The target was a molybdopterin-binding domain-containing oxidoreductase protein from Chloroflexota: MDEPSAWTPPHSHEPNPAPPSDDASFVLSSDTQSYRLTPEDLRQLPQQTIADCLIVSTGHPSSGPFVFGGVALLSLIDHYVNLAWVEVDVKSEDGFGARLTAEELRQAGDRPALLALTIDGRPLTRAEGLVRLIVPSETDDALRQVKWVGEIRIR

The starting binder was a 67-residue minibinder: QEIVLEDLPGPFTVELLDDDDDISLSSGDNIIKAKPLSSDPKNIYRVRITREDGSFLEETVKIRFRQ

Computed backbone of the complex, before any changes:
Amino acid sequence: MDEPSAWTPPHSHEPNPAPPSDDASFVLSSDTQSYRLTPEDLRQLPQQTIADCLIVSTGHPSSGPFVFGGVALLSLIDHYVNLAWVEVDVKSEDGFGARLTAEELRQAGDRPALLALTIDGRPLTRAEGLVRLIVPSETDDALRQVKWVGEIRIR
Amino acid sequence: QEIVLEDLPGPFTVELLDDDDDISLSSGDNIIKAKPLSSDPKNIYRVRITREDGSFLEETVKIRFRQ
Repeated sequence: MDEPSAWTPPHSHEPNPAPPSDDASFVLSSDTQSYRLTPEDLRQLPQQTIADCLIVSTGHPSSGPFVFGGVALLSLIDHYVNLAWVEVDVKSEDGFGARLTAEELRQAGDRPALLALTIDGRPLTRAEGLVRLIVPSETDDALRQVKWVGEIRIR
Repeated sequence: QEIVLEDLPGPFTVELLDDDDDISLSSGDNIIKAKPLSSDPKNIYRVRITREDGSFLEETVKIRFRQ
């Protein structure tokens, strides 16, 4: 066997052309708590809409504007988690994810990071991510949008 | 050992996902460096590569050491 570590570079932020599964459930967890949640669980929490959002993909023109509806990420965490935390990882079923700090989430004002369930008043399709993290404060290279949310981990 | 990431310009960080103690990973520019810390390290590791904007990708990678 030839020497050395061989590791091909990962494709960075290319959109996944097909969702990994139909399952829209995800796990919200910390060191001490874990919950399996569904879109129906999200619909039981206060809903929020955020207008003038874009979908931005590396190498493609932006699309939008859109109105996304769903649950603020902070609202979800505050509902289920009662310990101090500093960061949250939101991970897609495909291994892509985004890390957000508690500070940035609290400072987002009226455009919070959102776990979106609807786009322009209709449910997200499977191709659109079923449950999609959007970060409306990012207007350039919105690389932290996460389709097919499968895991949200705080610490 | 050095692993070049052509499509992921720095800066980025790399971390082991499973708390492995048989290697050390570090990053600089577009390179990931792996250093064995054990005489018999594993060949397969789960890693996370995080860009400056907070986006990340998790991968299972194969790393072999010679000598």

The site combined an exposed strand edge on the target with its proline-rich N-terminal segment. The binder's fifth strand paired with the backbone of target G95, G97 and R99, while binder F56 lay across target D89, K91 and A98. Binder E15, R48 and E58 formed salt bridges with target R99, D89 and K91, respectively.

All structures were computed, and whether binding rose or fell was a prediction that no measurement confirmed. Each mutant was made from, and compared with, the best design so far, called the reference. Below, residues belong to the binder unless marked as the target's.

The first mutant carried L5->Q, at a loop leucine that grazed target W7. Predicted affinity was essentially unchanged, and the starting design remained the reference. The binder shifted, leaving Q5 in faint contact with target H11 and S12, while A34 gained backbone pairing with target S5 and I63 met target W7. These contacts brought no net advantage.

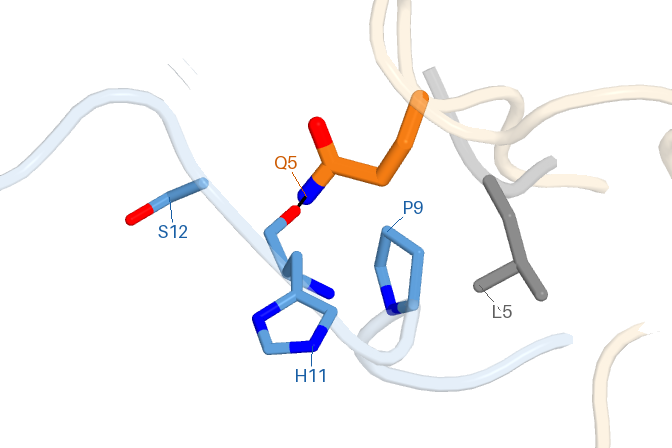
L5->Q near target P9, H11 and S12, with the old binder laid onto the new pose, the old side chain gray, the new one orange and target residues blue. These views use one predicted model apiece and draw its polar contacts as dashes; the discussion ignores those that don't recur across predictions.

I63->V shortened a loop residue that only brushed target S5. The calculation was indifferent, and the replacement was dropped. V63 had no lasting contact, suggesting that the lost methyl group had contributed little.

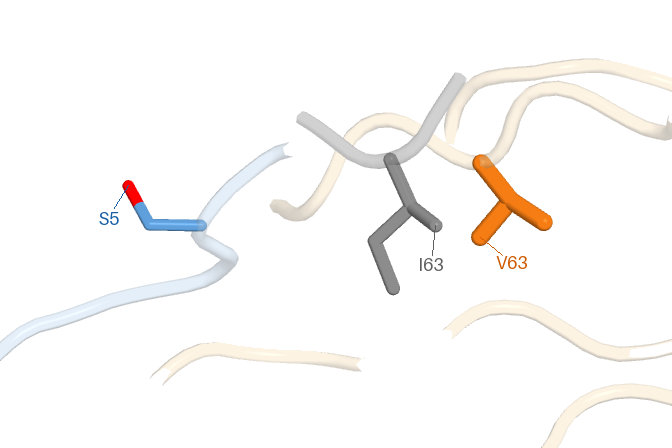
I63->V beside target S5.

In the first strand, E15->W replaced the salt-bridge partner of target R99. This was predicted to impair binding and was discarded. No reliable pose emerged. Trading a carboxylate for a bulky indole may have removed an attraction, crowded the interface, or both.

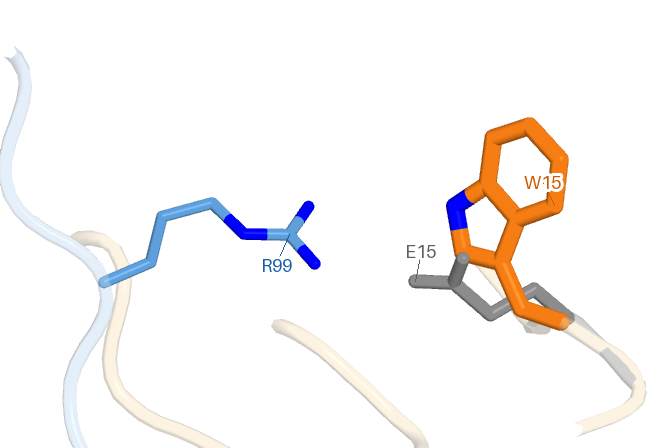
E15->W and target R99, with the mutant laid onto the earlier design's pose.

D53->N and E59->R were tested together. Loop residue D53 had hydrogen-bonded through its backbone to target R144, and E59, in the fifth strand, had skimmed target W7. Predicted affinity rose, making this mutant the reference. In a shifted pose, N53 kept its bond and added one to the backbone of target A142, R59 bonded to the backbone of target D94, and S55 left target F96. Unlike carboxylates, asparagine and arginine can donate hydrogen bonds to backbone carbonyls. That plausibly helped, although neither replacement was tested alone.

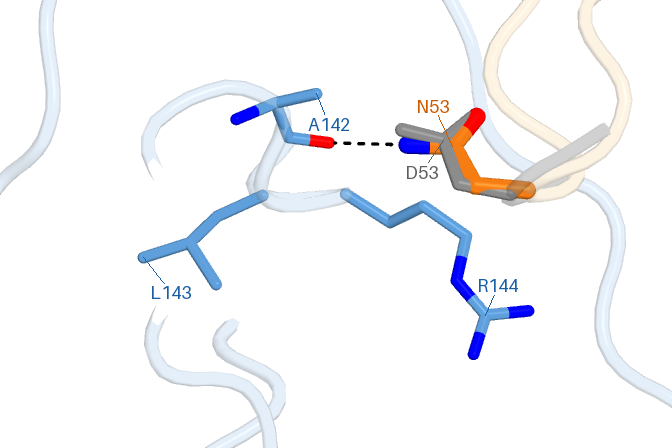
D53->N with target A142, L143 and R144.

R48->W altered a fourth-strand arginine that paired with target D89 while lying near the like charge of target R99. The calculation disfavored it, so R48 stayed. The mutant could not be placed with confidence. Any relief from repulsion was apparently outweighed by losing the salt bridge or accommodating a large ring.

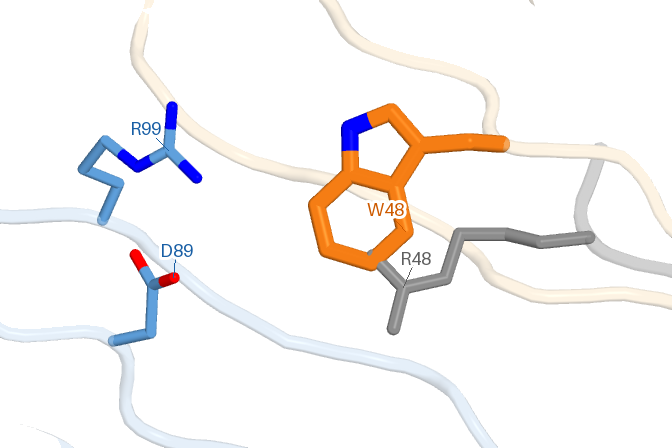
R48->W with target D89 and R99.

On the same strand, R51->Y changed a residue that had no persistent target contact in the reference. Predicted binding held level, and the replacement was not kept. Y51 likewise found no partner. As the pose moved, E6 met target W7 and E15 lost its bridge to target R99, hinting that this bridge was dispensable.

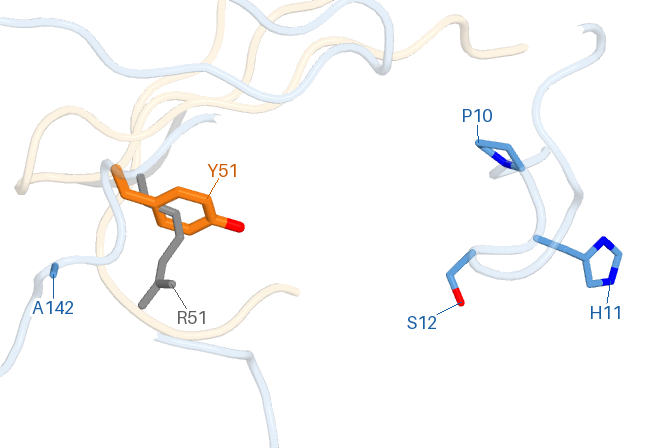
R51->Y near target P10, H11, S12 and A142.

L8->I exchanged a loop leucine, which had no stable contact with the target, for its isomer. It was neither favored nor disfavored by the calculation, and L8 remained. I8 made no contact either, as might be expected when branching changes but size does not.

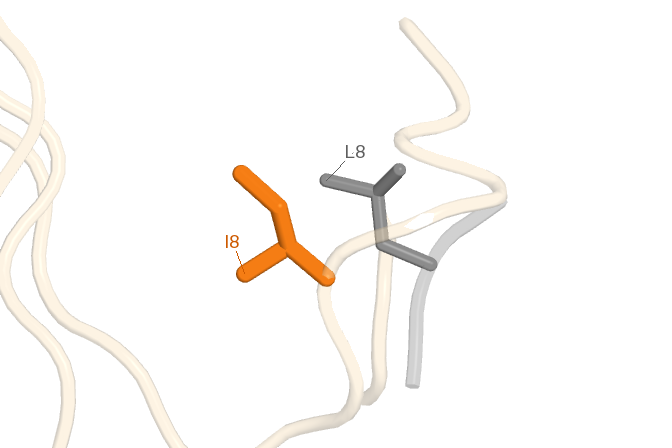
L8->I, with the old binder laid onto the new pose and no target residue close enough to draw.

R48->K put a different base in place of the arginine that bridged to target D89. Predicted affinity stayed about the same, as did the reference. Despite a shift in pose, K48 preserved the bridge, with target R155 now its like-charged neighbor. Set beside the tryptophan mutant, this suggested that the position needed a flexible, positive side chain rather than arginine specifically.

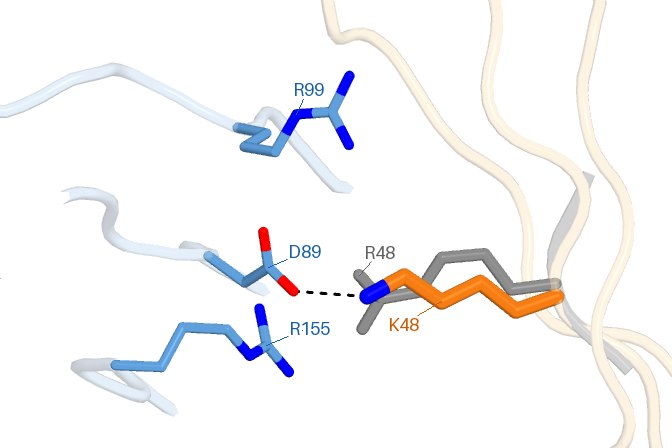
R48->K with target D89, R99 and R155.

The next mutant combined E15->F, G54->E and R66->N. E15 had bridged to target R99, G54 in the fifth strand had paired with that residue's backbone, and loop residue R66 had lightly touched target M1 and D2. Predicted affinity fell sharply, and all three were discarded. No dependable pose was found. A side chain at position 54 may have obstructed strand pairing, but another aromatic at position 15 was also suspect.

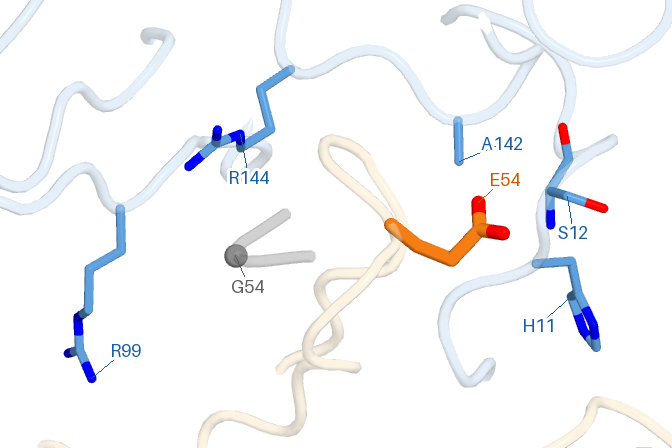
G54->E near target H11, S12, R99, A142 and R144, with the mutant laid onto the earlier design's pose.

E15->V, R48->K, G54->V and E58->K came as a set. The old residues had supplied salt bridges to target R99, D89 and K91, along with backbone pairing through G54 and E58. The set was strongly disfavored by the calculation and was rejected. Its pose was uncertain. R48->K had been tolerated alone, so suspicion fell on the others: K58 would put a positive charge against target K91, V54 would add bulk, and V15 could form no salt bridge.

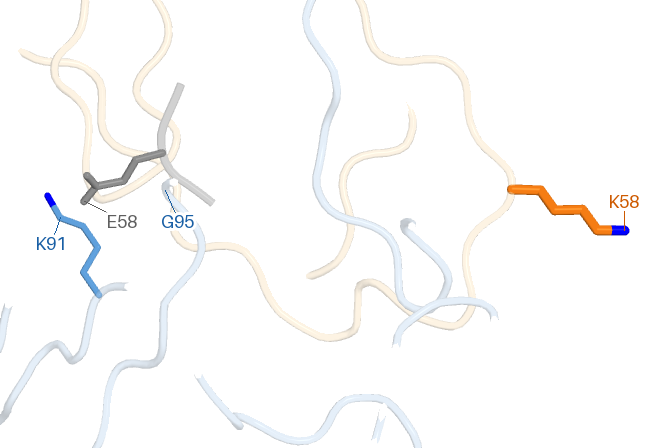
E58->K with target K91 and G95, the mutant laid onto the earlier design's pose.

L8->F placed an aromatic ring at the loop position where leucine had made no steady contact. This was predicted to improve binding, and the mutant became the reference. F8 packed against target F96. The larger ring probably reached a hydrophobic surface that both leucine and isoleucine had missed, and here the gain could be assigned to a single replacement.

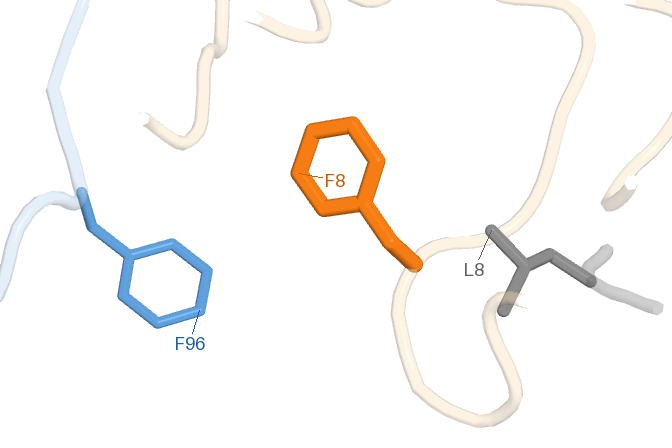
L8->F with target F96, the old binder laid onto the new pose.

Near the C-terminus, R66->Q replaced a residue that by then had no regular partner. The calculation showed no clear preference, so it was set aside. Q66 lay against target M1 and hydrogen-bonded to its backbone in a shifted pose. Contacts between chain ends may be too mobile to contribute much.

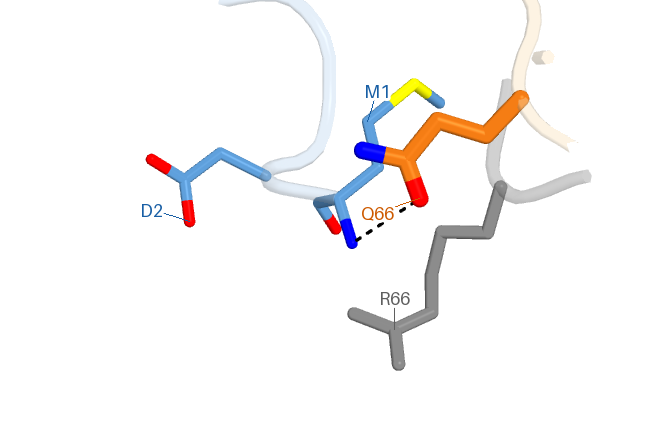
R66->Q with target M1 and D2.

Q1->S, L5->Q, K33->R and V61->I were introduced together. Q1 had grazed target S5 and A6, whereas L5 in the loop, K33 in the third strand and V61 in the fifth had no steady contacts. The calculation favored the combination, and all four were carried forward. S1 packed against target E3 and P4, while the other new residues remained unengaged. The pose also shifted, bringing I3 onto target A6 and K62 onto target W7. A better fit to the target's N-terminal segment was a possible cause, though no single replacement could be credited.

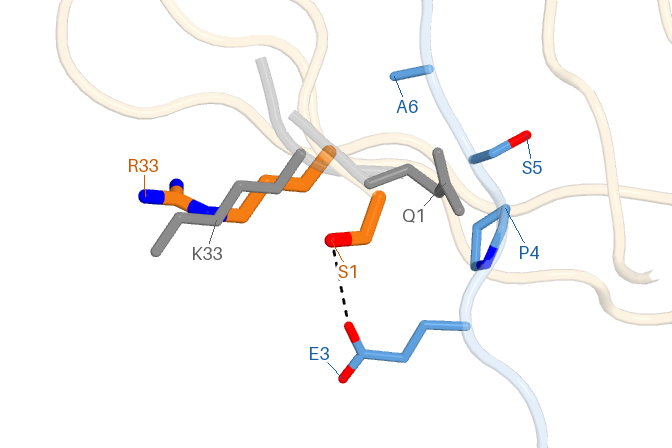
Q1->S and K33->R near target E3, P4, S5 and A6.

Another mutant joined F8->Y, L57->N, E58->Y and F65->G. F8 had packed on target F96, L57 on target G95 and F96, and F65 on target P4; E58 had bridged to target K91 and paired with target G95. These replacements were predicted to impair binding severely, and none was kept. The calculation settled on no trustworthy pose. Making the partners of target F96 more polar while removing a salt bridge and a packing ring probably cost too much, but the effects could not be separated.

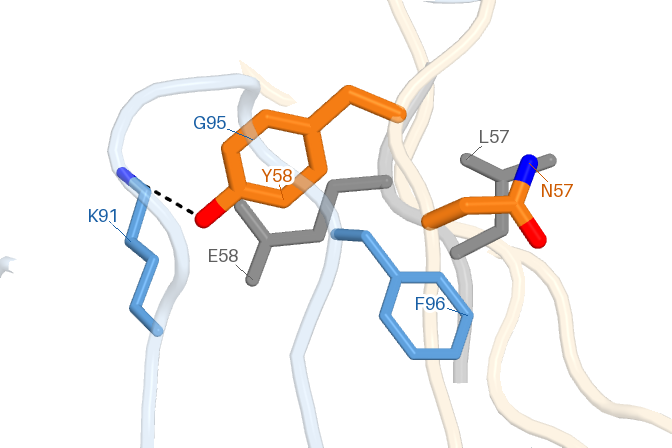
E58->Y and L57->N with target K91, G95 and F96.

S27->A removed a hydroxyl from a second-strand residue with no steady target contact. Predicted affinity rose, giving a new reference. A27 made no contact either, but the pose changed. Q5 now packed on target P10 and N16, and E6 hydrogen-bonded to target S57, while S1, I3 and K62 left target P4, A6 and W7. The effect was presumably indirect, since no local contact explained it.

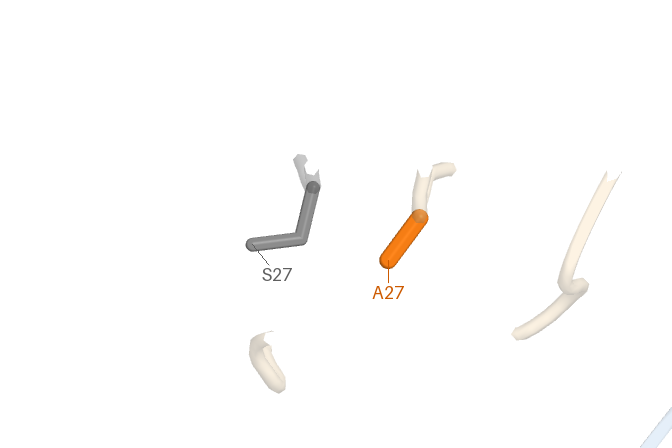
S27->A, with no target residue close enough to draw.

Q5->W was paired with R33->M. Q5 had nestled against target P10, E14, P15 and N16, hydrogen-bonding to the backbone of target E14 and P15, while R33 only skimmed target S5 and A6. The pair was disfavored by the calculation and dropped. In the altered pose, W5 packed only on target P9, M33 grazed target P4 and S5, and E6 lost target S57 and F96. The indole probably fitted poorly where glutamine had settled, although R33->M may have contributed.

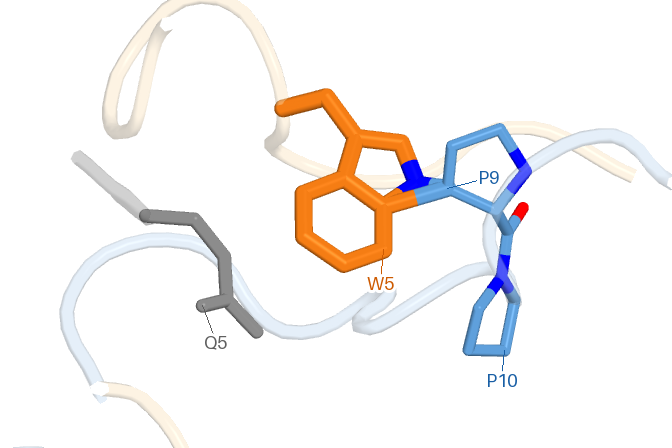
Q5->W with target P9 and P10, the old binder laid onto the new pose.

I3->N, D7->S and R66->Q all lay in loops. I3 had packed on target N16, D7 had hydrogen-bonded to target S12 and T58 and touched target G59, and R66 had been free. Together they were predicted to improve binding and were adopted into the reference. N3 paired backbone to backbone with target N16, S7 touched target H11, and Q66 met target P4. E2 gained target N16, P20 and W148, while E6 left target S57 and I31 left target A6. Because R66->Q had been neutral earlier, the reseated N-terminal loop seemed the likelier source of the gain.

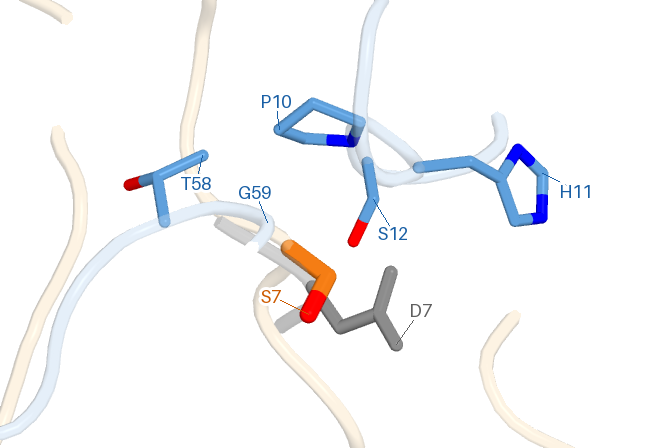
D7->S near target P10, H11, S12, T58 and G59.

R59->W replaced the arginine that lay against target W7 and P17 and bonded to the backbone of target D94. Predicted affinity dropped steeply, so R59 was retained. W59 packed on target P9 and P10 instead, and the pose shifted. New contacts appeared, including I31 with target W7 and S55 with target F96, but E2 lost target N16, P20 and its salt bridge to target R126. The ring apparently could not reproduce arginine's combination of a long packing surface and a polar tip.

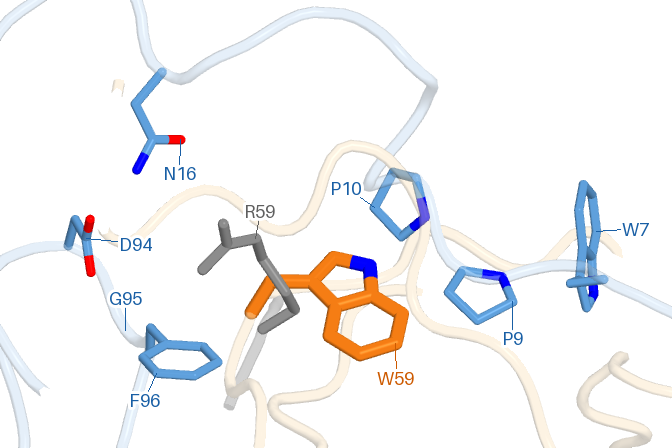
R59->W among target W7, P9, P10, N16, D94, G95 and F96.

S55->L and E58->T both changed the fifth strand. S55 had lightly touched target G97, A98 and R144, while E58 had bridged to target K91 and paired with target G95. The calculation strongly disfavored this mutant, and the reference stood. L55 packed on target A142 and R144, and T58 kept the backbone pairing but lost the salt bridge. Although R51 gained a bridge to target D140, E2 again lost target N16, P20 and R126. The missing charge, the added bulk or both could have been responsible.

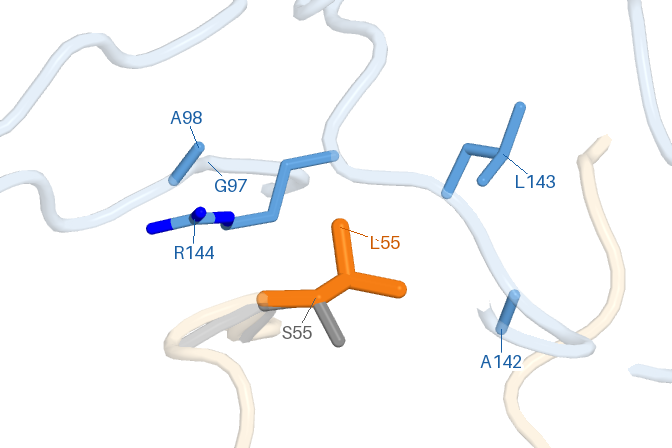
S55->L with target G97, A98, A142, L143 and R144.

The best design overall was therefore the reference formed by adding I3->N, D7->S and R66->Q. It also carried Q1->S, L5->Q, L8->F, S27->A, K33->R, D53->N, E59->R and V61->I. Its interface was modelled with confidence, and the calculation strongly favored it over the start.

Its sequence was: SENVQESFPGPFTVELLDDDDDISLSAGDNIIRAKPLSSDPKNIYRVRITRENGSFLERTIKIRFQQ

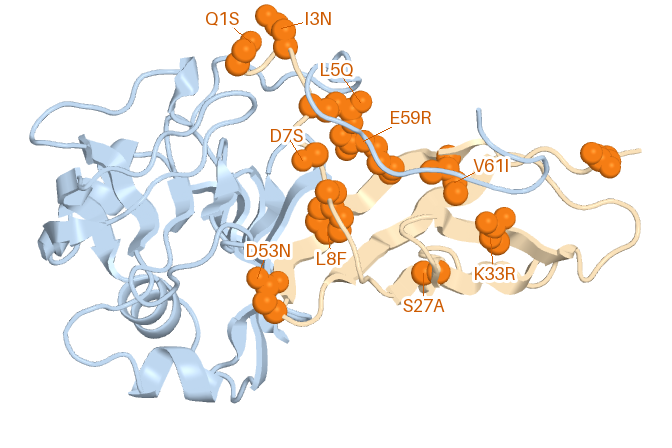
The final complex, with the target pale blue, the binder pale orange and the side chains that differ from the start shown as orange spheres.

Taken together, the predictions favored a binder strand paired with target G95, G97 and R99 through positions 58, 56 and 54, with F56 lying across the target's sheet. They favored hydrophobic cover for target F96 from F8 and L57, arginine or lysine at 48 facing target D89, and glutamate at 58 facing target K91. N53 and R59 offered hydrogen-bond donors to the backbone of target A142 and D94. In the best model, polar E2, N3 and Q5 followed the target's proline-rich segment, with E2 also reaching target R126.

The predictions argued against tryptophan at 15, 48 or 59. Less certainly, because these replacements came in groups, they disfavored bulk at 5, 54 or 55, a polar residue at 57, and loss of the acid at 58. Extra contacts were not enough in themselves: the predictions favored those that left the strand pairing and its flanking polar interactions intact.